Target: general stress protein 26 from Bacillaceae.

Target sequence: MMSTDLKSKITAMFSDHHIGTLATIRRDRPYSRFMLFFHEELTLFCATNEHTHKIEDIKTNPHVHILLGMEGGSWSSPYVEIEAEASFENNNDYKQKFWNEKLSEWIKSPDDPNYLLLKLTPTTIRYFEKAGAAAEVWEG

Starting nanobody (VHH), numbered sequentially: EVQLVESGGGLVQPGRSLTLSCAASGFTIKNNFLGWYRQAPGKQRELVAAIIGRFTHYADSVKGRFTISRDNAKNSIYLQMNSLRPEDTALYYCAAFDDDRETMYWGQGTQVTVSS

Folding the sequences together gives this model.
Amino acid sequence: MMSTDLKSKITAMFSDHHIGTLATIRRDRPYSRFMLFFHEELTLFCATNEHTHKIEDIKTNPHVHILLGMEGGSWSSPYVEIEAEASFENNNDYKQKFWNEKLSEWIKSPDDPNYLLLKLTPTTIRYFEKAGAAAEVWEG
Amino acid sequence: EVQLVESGGGLVQPGRSLTLSCAASGFTIKNNFLGWYRQAPGKQRELVAAIIGRFTHYADSVKGRFTISRDNAKNSIYLQMNSLRPEDTALYYCAAFDDDRETMYWGQGTQVTVSS
Repeated sequence: MMSTDLKSKITAMFSDHHIGTLATIRRDRPYSRFMLFFHEELTLFCATNEHTHKIEDIKTNPHVHILLGMEGGSWSSPYVEIEAEASFENNNDYKQKFWNEKLSEWIKSPDDPNYLLLKLTPTTIRYFEKAGAAAEVWEG
Repeated sequence: EVQLVESGGGLVQPGRSLTLSCAASGFTIKNNFLGWYRQAPGKQRELVAAIIGRFTHYADSVKGRFTISRDNAKNSIYLQMNSLRPEDTALYYCAAFDDDRETMYWGQGTQVTVSS
């Protein structure tokens, strides 16, 4: 049973935190980096550079992990851990739409040759009120 | 040979302001994660402020008093610290994540001491 309260807490985290980490798997080892995240409902998106190692990681293994809320380093601040499946939003009409709705104020053109849109579909979201708290769990 | 070099630390009275600067070389700061961290004696290092693109994040303890910014043309990162308090006393580190190298780089730190 997922409470309306838990979905609201998760959505608030997604709305309040745009900087987080994306972890990928490369030859059975984890690699992570900071990314900008945006959302629609509980689905996450990030714009990224086509020519980075993370893109090859995702092509080989789409299982990723996302951490939001911990960029502040505070033990008392809420955060979320997200298990997700990564995919590429290759539909040019959708990339244009998302650019218009979410990215137009910072990316000057949807045709930027390095612009690649990642779609991150959560399978499990663990919400923590603070470090050490028990997780409140959402399952996709 | 990536380097981050901080400057601008010092001894100041409570309520006053300081600006920290961080000059980056060996990589371009544009579109990368950039942050300021601090470590007080006996405490863990904590994130103070972060910026990627035009999005910023601040620790609750400094929100409204500190401002992170960058100058892409000078390849430099800044922290404006207003209304300083004794609890802001710490060694302040500039940090940047170079996405091309997948490596977090750190400066040497600059000391900020807030006391009467």

All structures and binding effects here were computed, and only experiments could confirm them.

## Mutant 1: Phe33Leu

Leucine replaced the binder's CDR1 Phe33, which lay against target Ile19 and Phe34. Predicted binding was reduced, and the starting nanobody remained the working design. The mutant could not be placed reliably on the target, so its contacts were unknown. Leucine may have covered these hydrophobic strand residues less well than a flat ring did.

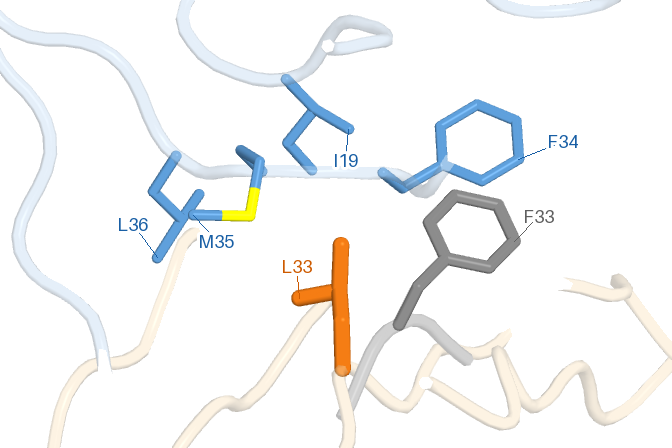
Phe33Leu beside target Ile19, Phe34, Met35 and Leu36, with the old side chain gray, the new one orange and target residues blue. Dashes in these pictures mark polar contacts in a single prediction; the text follows the consensus of the predictions, so the two can differ.

## Mutant 2: Ile52Leu

In CDR2, Ile52 touched target Ile19 and Leu36 before its replacement by leucine. The mutant ranked far higher and became the working design. Leu52 kept both contacts and added target Phe34, Met35 and Trp106. Nearby, binder Lys30 reached target Glu105, which binder Arg54 left as it and Phe55 settled against target Lys102. Moving the side-chain branch away from the backbone probably let the same volume fit this hydrophobic patch more closely.

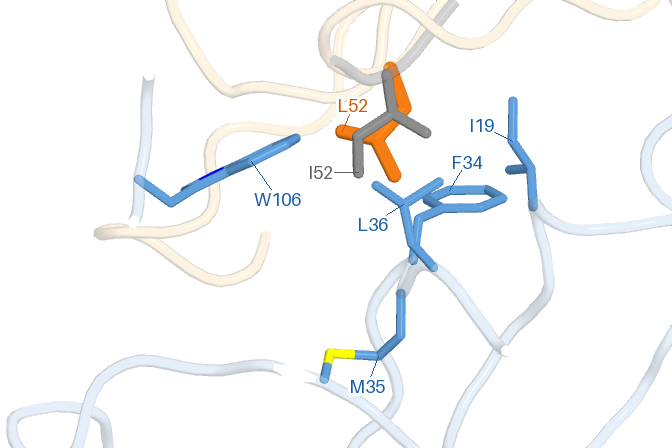
Ile52Leu among target Ile19, Phe34, Met35, Leu36 and Trp106.

## Mutant 3: Phe33Met

Binder Phe33, still resting on target Ile19 and Phe34, was changed to methionine. The modelled interaction got much weaker, so phenylalanine stayed. Met33 held only target Phe34, and binder Met104 lost its contact with that residue. New hydrogen bonds from binder Asn31 and Arg54 evidently did not compensate. A flexible chain seemed a poor substitute for a ring spanning both target residues.

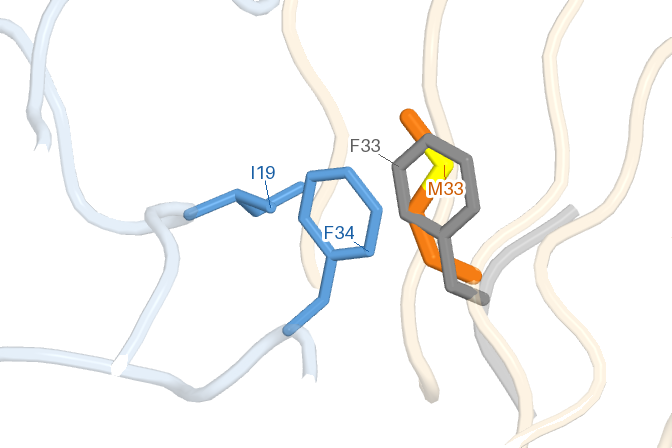
Phe33Met with target Ile19 and Phe34.

## Mutant 4: His57Glu

CDR2 His57, which leaned on target Glu71, became glutamate. Predicted binding improved, and the replacement joined the working design. Glu57 hydrogen-bonded to target His17 and to the backbone of His18 and Ile19, while touching His17, Ile19 and Glu71. Carboxylates are good hydrogen-bond acceptors, and these bonds probably outweighed repulsion from the nearby target Glu71.

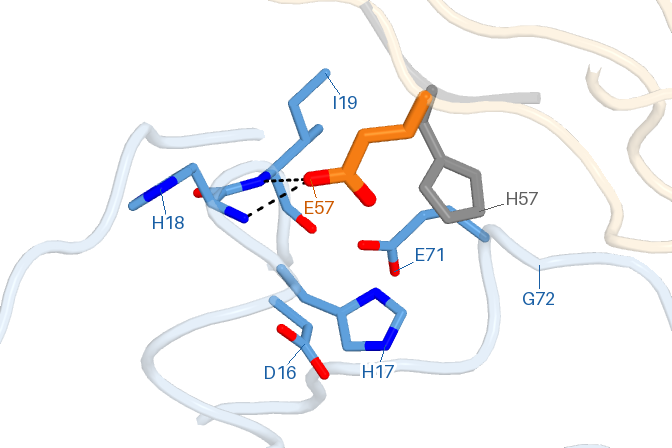
His57Glu near target His17, His18, Ile19 and Glu71.

## Mutant 5: Phe55Tyr

This replacement added a hydroxyl to CDR2 Phe55, whose ring sat among target His18, Ile19, Leu36, Phe38 and Lys102. Predicted binding was essentially unchanged, and the working design stayed as it was. Tyr55 retained those neighbours and hydrogen-bonded to target Asn100. The bond may only have repaid the cost of removing the hydroxyl from water.

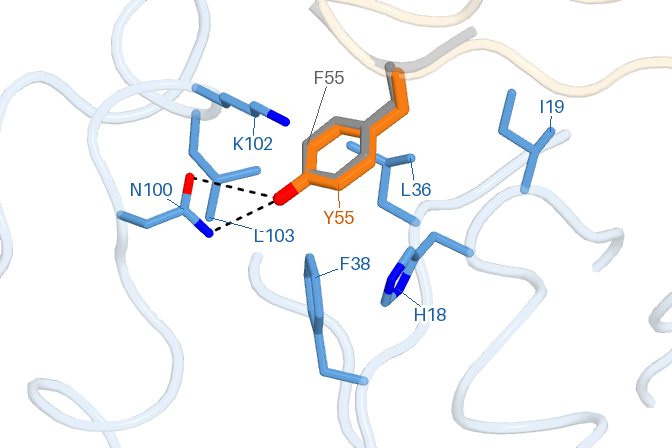
Phe55Tyr among target His18, Ile19, Leu36, Phe38, Asn100 and Lys102.

## Mutant 6: Phe33Tyr

Tyrosine took the place of binder Phe33, the partner of target Ile19 and Phe34. The mutant ranked about level with the working design and was not kept. Tyr33 made the same contacts, suggesting that the ring mattered and the hydroxyl was merely tolerated.

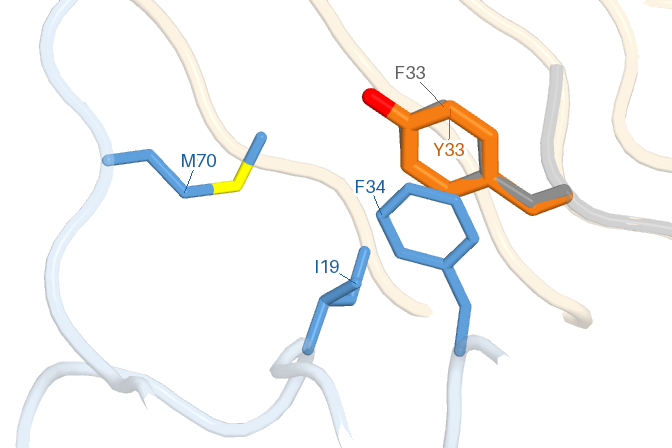
Phe33Tyr beside target Ile19, Phe34 and Met70.

## Mutant 7: Gly53Ile and Phe97Arg

CDR2 Gly53 only grazed target Glu105 and Trp106, while CDR3 Phe97 rested on target Arg33 and Phe34. They became isoleucine and arginine, respectively. The predicted effect was neutral, and neither was carried forward. Ile53 met target Trp106 as binder Leu52 lost it. Arg97 touched target Phe34 and hydrogen-bonded to the backbone of target Ser32, but binder Glu102 lost its salt bridge to target Arg33. Gains and losses may have cancelled, though neither replacement was tested alone.

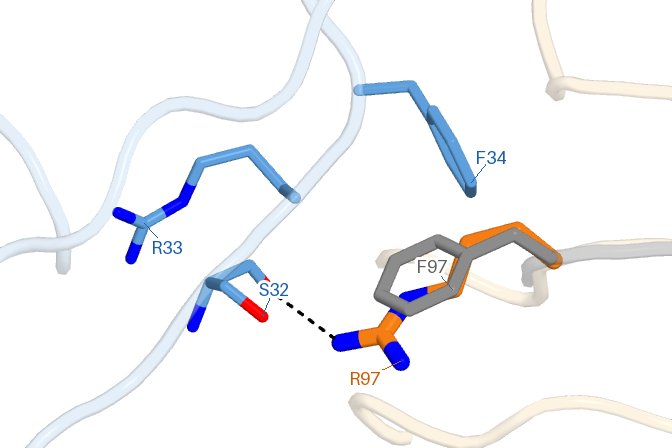
Phe97Arg with target Ser32, Arg33 and Phe34.

## Mutant 8: Tyr58Ser

CDR2 Tyr58, which had no consistent contact with the target, was shortened to serine. Predicted binding stayed about the same, and the working design kept tyrosine. Ser58 did not engage the target either, so this position probably contributed little to the interface.

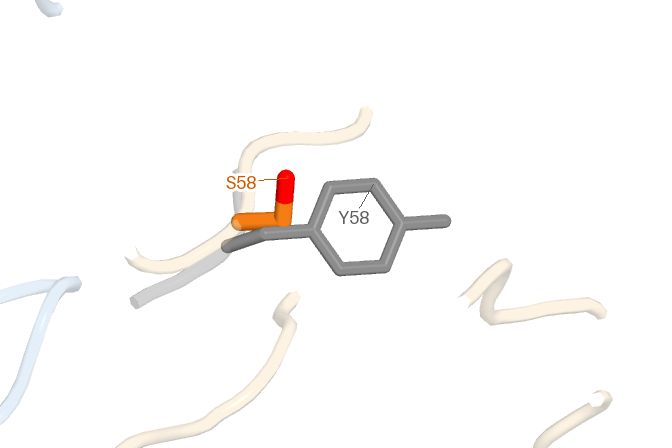
Tyr58Ser, with no target residue near enough to be drawn.

## Mutant 9: Arg54Gln and Phe55Leu

Glutamine replaced CDR2 Arg54, which touched target Lys102, and leucine replaced Phe55, which touched target His18, Ile19, Leu36, Phe38 and Lys102. The pair was expected to reduce affinity and was dropped. Gln54 stayed against target Lys102, adding a hydrogen bond between their backbones and another to target Ser104. Leu55 no longer reached target Phe38. Losing that aromatic contact was a plausible cause, but the two replacements could not be separated.

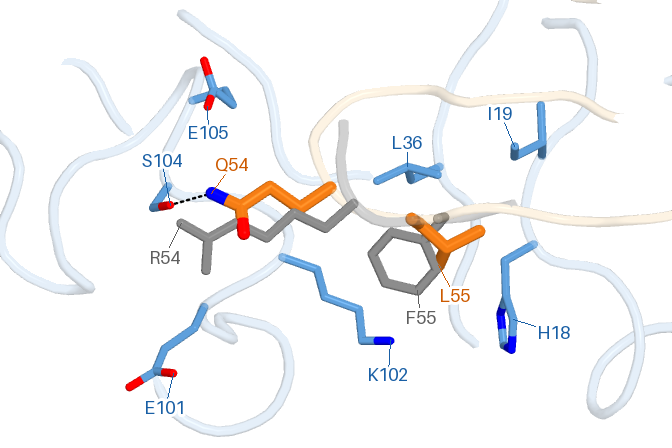
Arg54Gln and Phe55Leu near target His18, Ile19, Leu36, Lys102 and Ser104.

## Mutant 10: Asn31Gly and Phe55Tyr

CDR1 Asn31, lying against target Trp106, became glycine, and binder Phe55, in its site around target Leu36 and Phe38, again became tyrosine. The modelled interaction got stronger, and both replacements entered the working design. The Gly31 backbone hydrogen-bonded to target Glu105 and Trp106, and Tyr55 added its bond to target Asn100. Target Glu105 also gained a contact with binder Lys30 and a hydrogen bond from framework Asn72.

Since Phe55Tyr alone had been neutral, the gain probably depended on Gly31, either by itself or together with the tyrosine. Removing the side chain may have let CDR1 approach the target helix more closely.

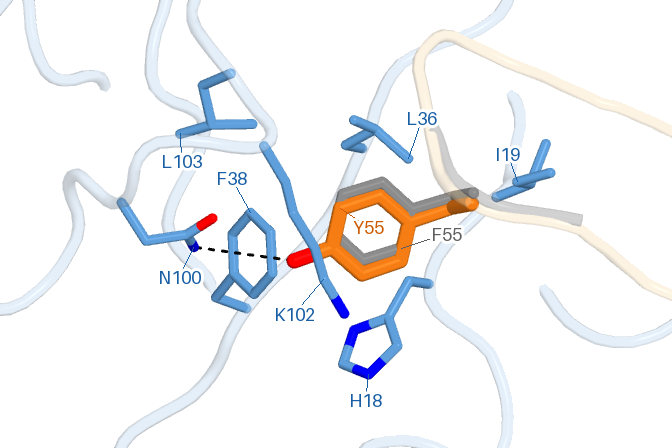
Phe55Tyr with target His18, Ile19, Leu36, Phe38, Asn100 and Lys102.

## Mutant 11: Phe33Glu and Arg54Asn

Glutamate replaced binder Phe33, which covered target Ile19 and Phe34. Asparagine replaced binder Arg54, which by now had a salt bridge to target Glu101 as well as its Lys102 contact. The predicted effect was strongly negative, and the mutant was discarded. No dependable model of the complex emerged. A charge facing hydrophobic residues was probably costly, and removing the arginine may have added to the loss.

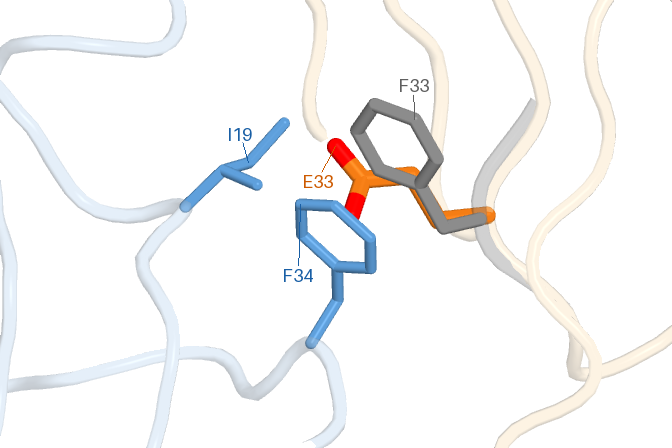
Phe33Glu beside target Ile19 and Phe34, with the mutant superimposed on the working design's pose.

## Mutant 12: Arg54Leu and Phe97Pro

Binder Arg54, engaged with target Glu101 and Lys102, became leucine, while binder Phe97, on target Arg33 and Phe34, became proline. This mutant ranked far lower and was set aside. Leu54 kept only target Lys102, and Pro97 only target Phe34. Binder Glu102 touched target Tyr31 but lost its salt bridges to Arg26 and Arg33, and binder Met104 left target Phe34. Proline may have distorted CDR3, although the missing charge at position 54 could also have mattered.

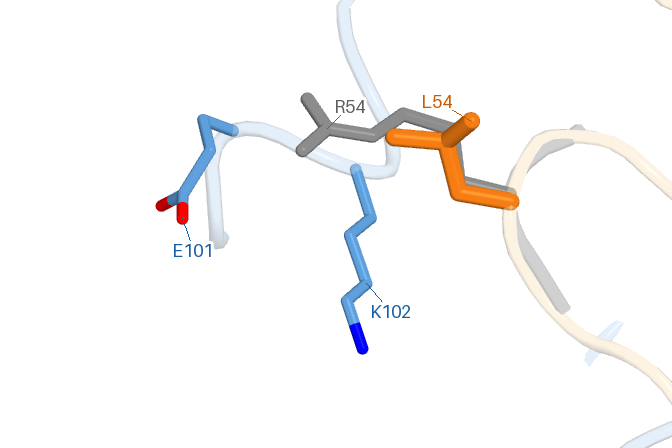
Arg54Leu next to target Glu101 and Lys102.

## Mutant 13: Phe97Ser

The ring of binder Phe97, against target Arg33 and Phe34, was exchanged for a small polar serine. Predicted binding was reduced, so Phe97 was retained. Ser97 made no lasting target contact. Other CDR3 residues found new ones, including a salt bridge from Asp99 to target Lys54, but binder Arg54 and Tyr55 lost their bonds to target Glu101 and Asn100. The new contacts apparently could not replace the surface that the ring had covered.

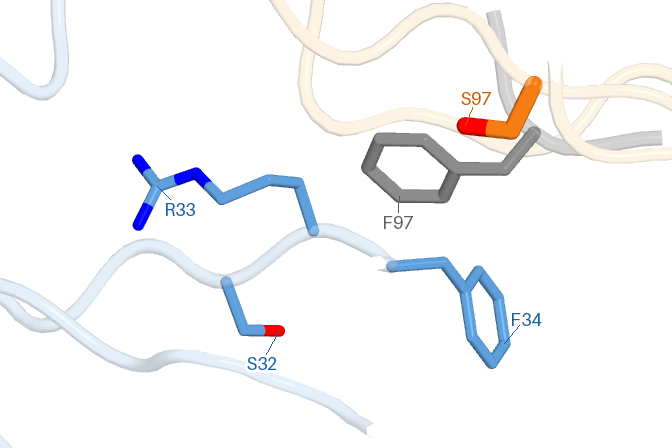
Phe97Ser near target Ser32, Arg33 and Phe34.

## Mutant 14: Phe33Tyr

Tyrosine again replaced binder Phe33 on target Ile19 and Phe34, this time with Gly31 and Tyr55 in the binder. Expected affinity was about unchanged, and the working design kept phenylalanine. Tyr33 preserved both contacts. Framework Glu46 reached target Gly73, while binder Gly31 and Arg54 lost their bonds to target Glu105 and Glu101. Either aromatic ring appeared to serve here.

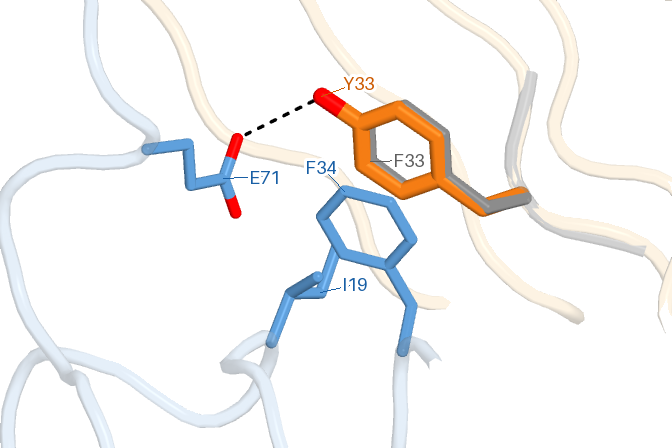
Phe33Tyr with target Ile19, Phe34 and Glu71.

## Mutant 15: Phe97Val

Valine was substituted for binder Phe97, which spanned target Arg33 and Phe34. The modelled interaction got weaker, and the replacement was not adopted. Val97 touched only target Phe34. Binder Glu102 lost its salt bridge to target Arg33, and binder Met104 lost target Phe34. Hydrophobicity alone seemed insufficient, perhaps because a longer side chain also helped position the rest of CDR3.

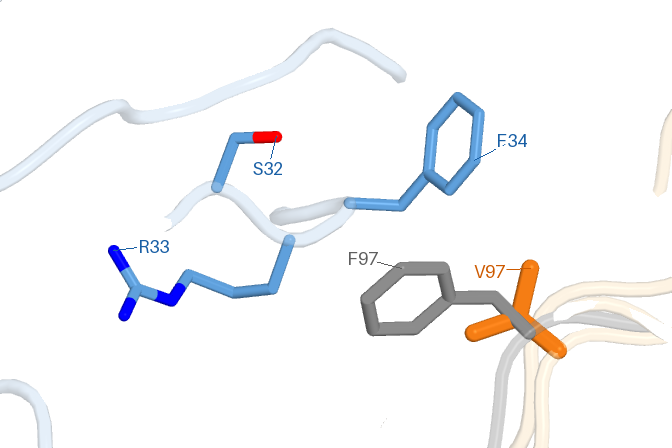
Phe97Val beside target Ser32, Arg33 and Phe34.

## What the predictions favored

Mutant 10 was the best design overall and ranked far above the start. It carried Asn31Gly, Ile52Leu, Phe55Tyr and His57Glu.

Final sequence: EVQLVESGGGLVQPGRSLTLSCAASGFTIKGNFLGWYRQAPGKQRELVAAILGRYTEYADSVKGRFTISRDNAKNSIYLQMNSLRPEDTALYYCAAFDDDRETMYWGQGTQVTVSS

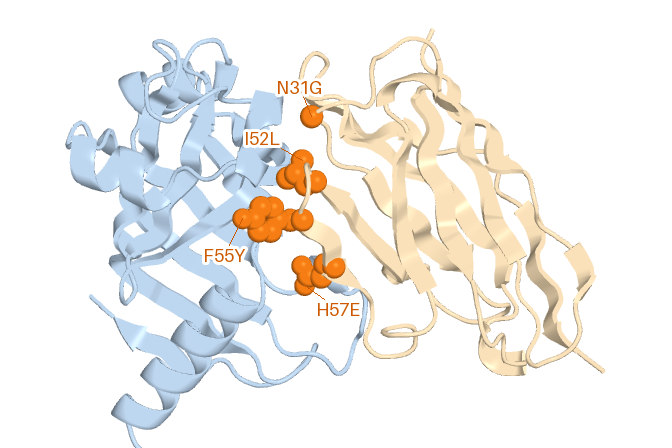
The final complex, with the target pale blue, the binder pale orange and side chains that differ from the start as orange spheres.

The predictions favored close coverage of the target's hydrophobic strand residues Ile19, Phe34, Met35, Leu36 and Phe38. In the binder, this meant leucine rather than isoleucine at 52, and phenylalanine or tyrosine at 33 and 55. Position 97 favored a large side chain such as phenylalanine, with arginine tolerated in the one mutant that also carried Gly53Ile.

Around that core, they favored binder Glu57 as a hydrogen-bond acceptor near target His17 and, in a design with Tyr55, Gly31 against the helix bearing target Glu105 and Trp106. The best model also had salt bridges from binder Arg54 to target Glu101 and from binder Glu102 to target Arg26 and Arg33, though no mutant isolated their value.

The replacements to avoid, judged by predicted binding, were non-aromatic residues at 33 and small ones at 97. Every mutant that replaced Arg54 or removed the ring at 55 also ranked lower, but each carried a second replacement, so those cautions were less certain.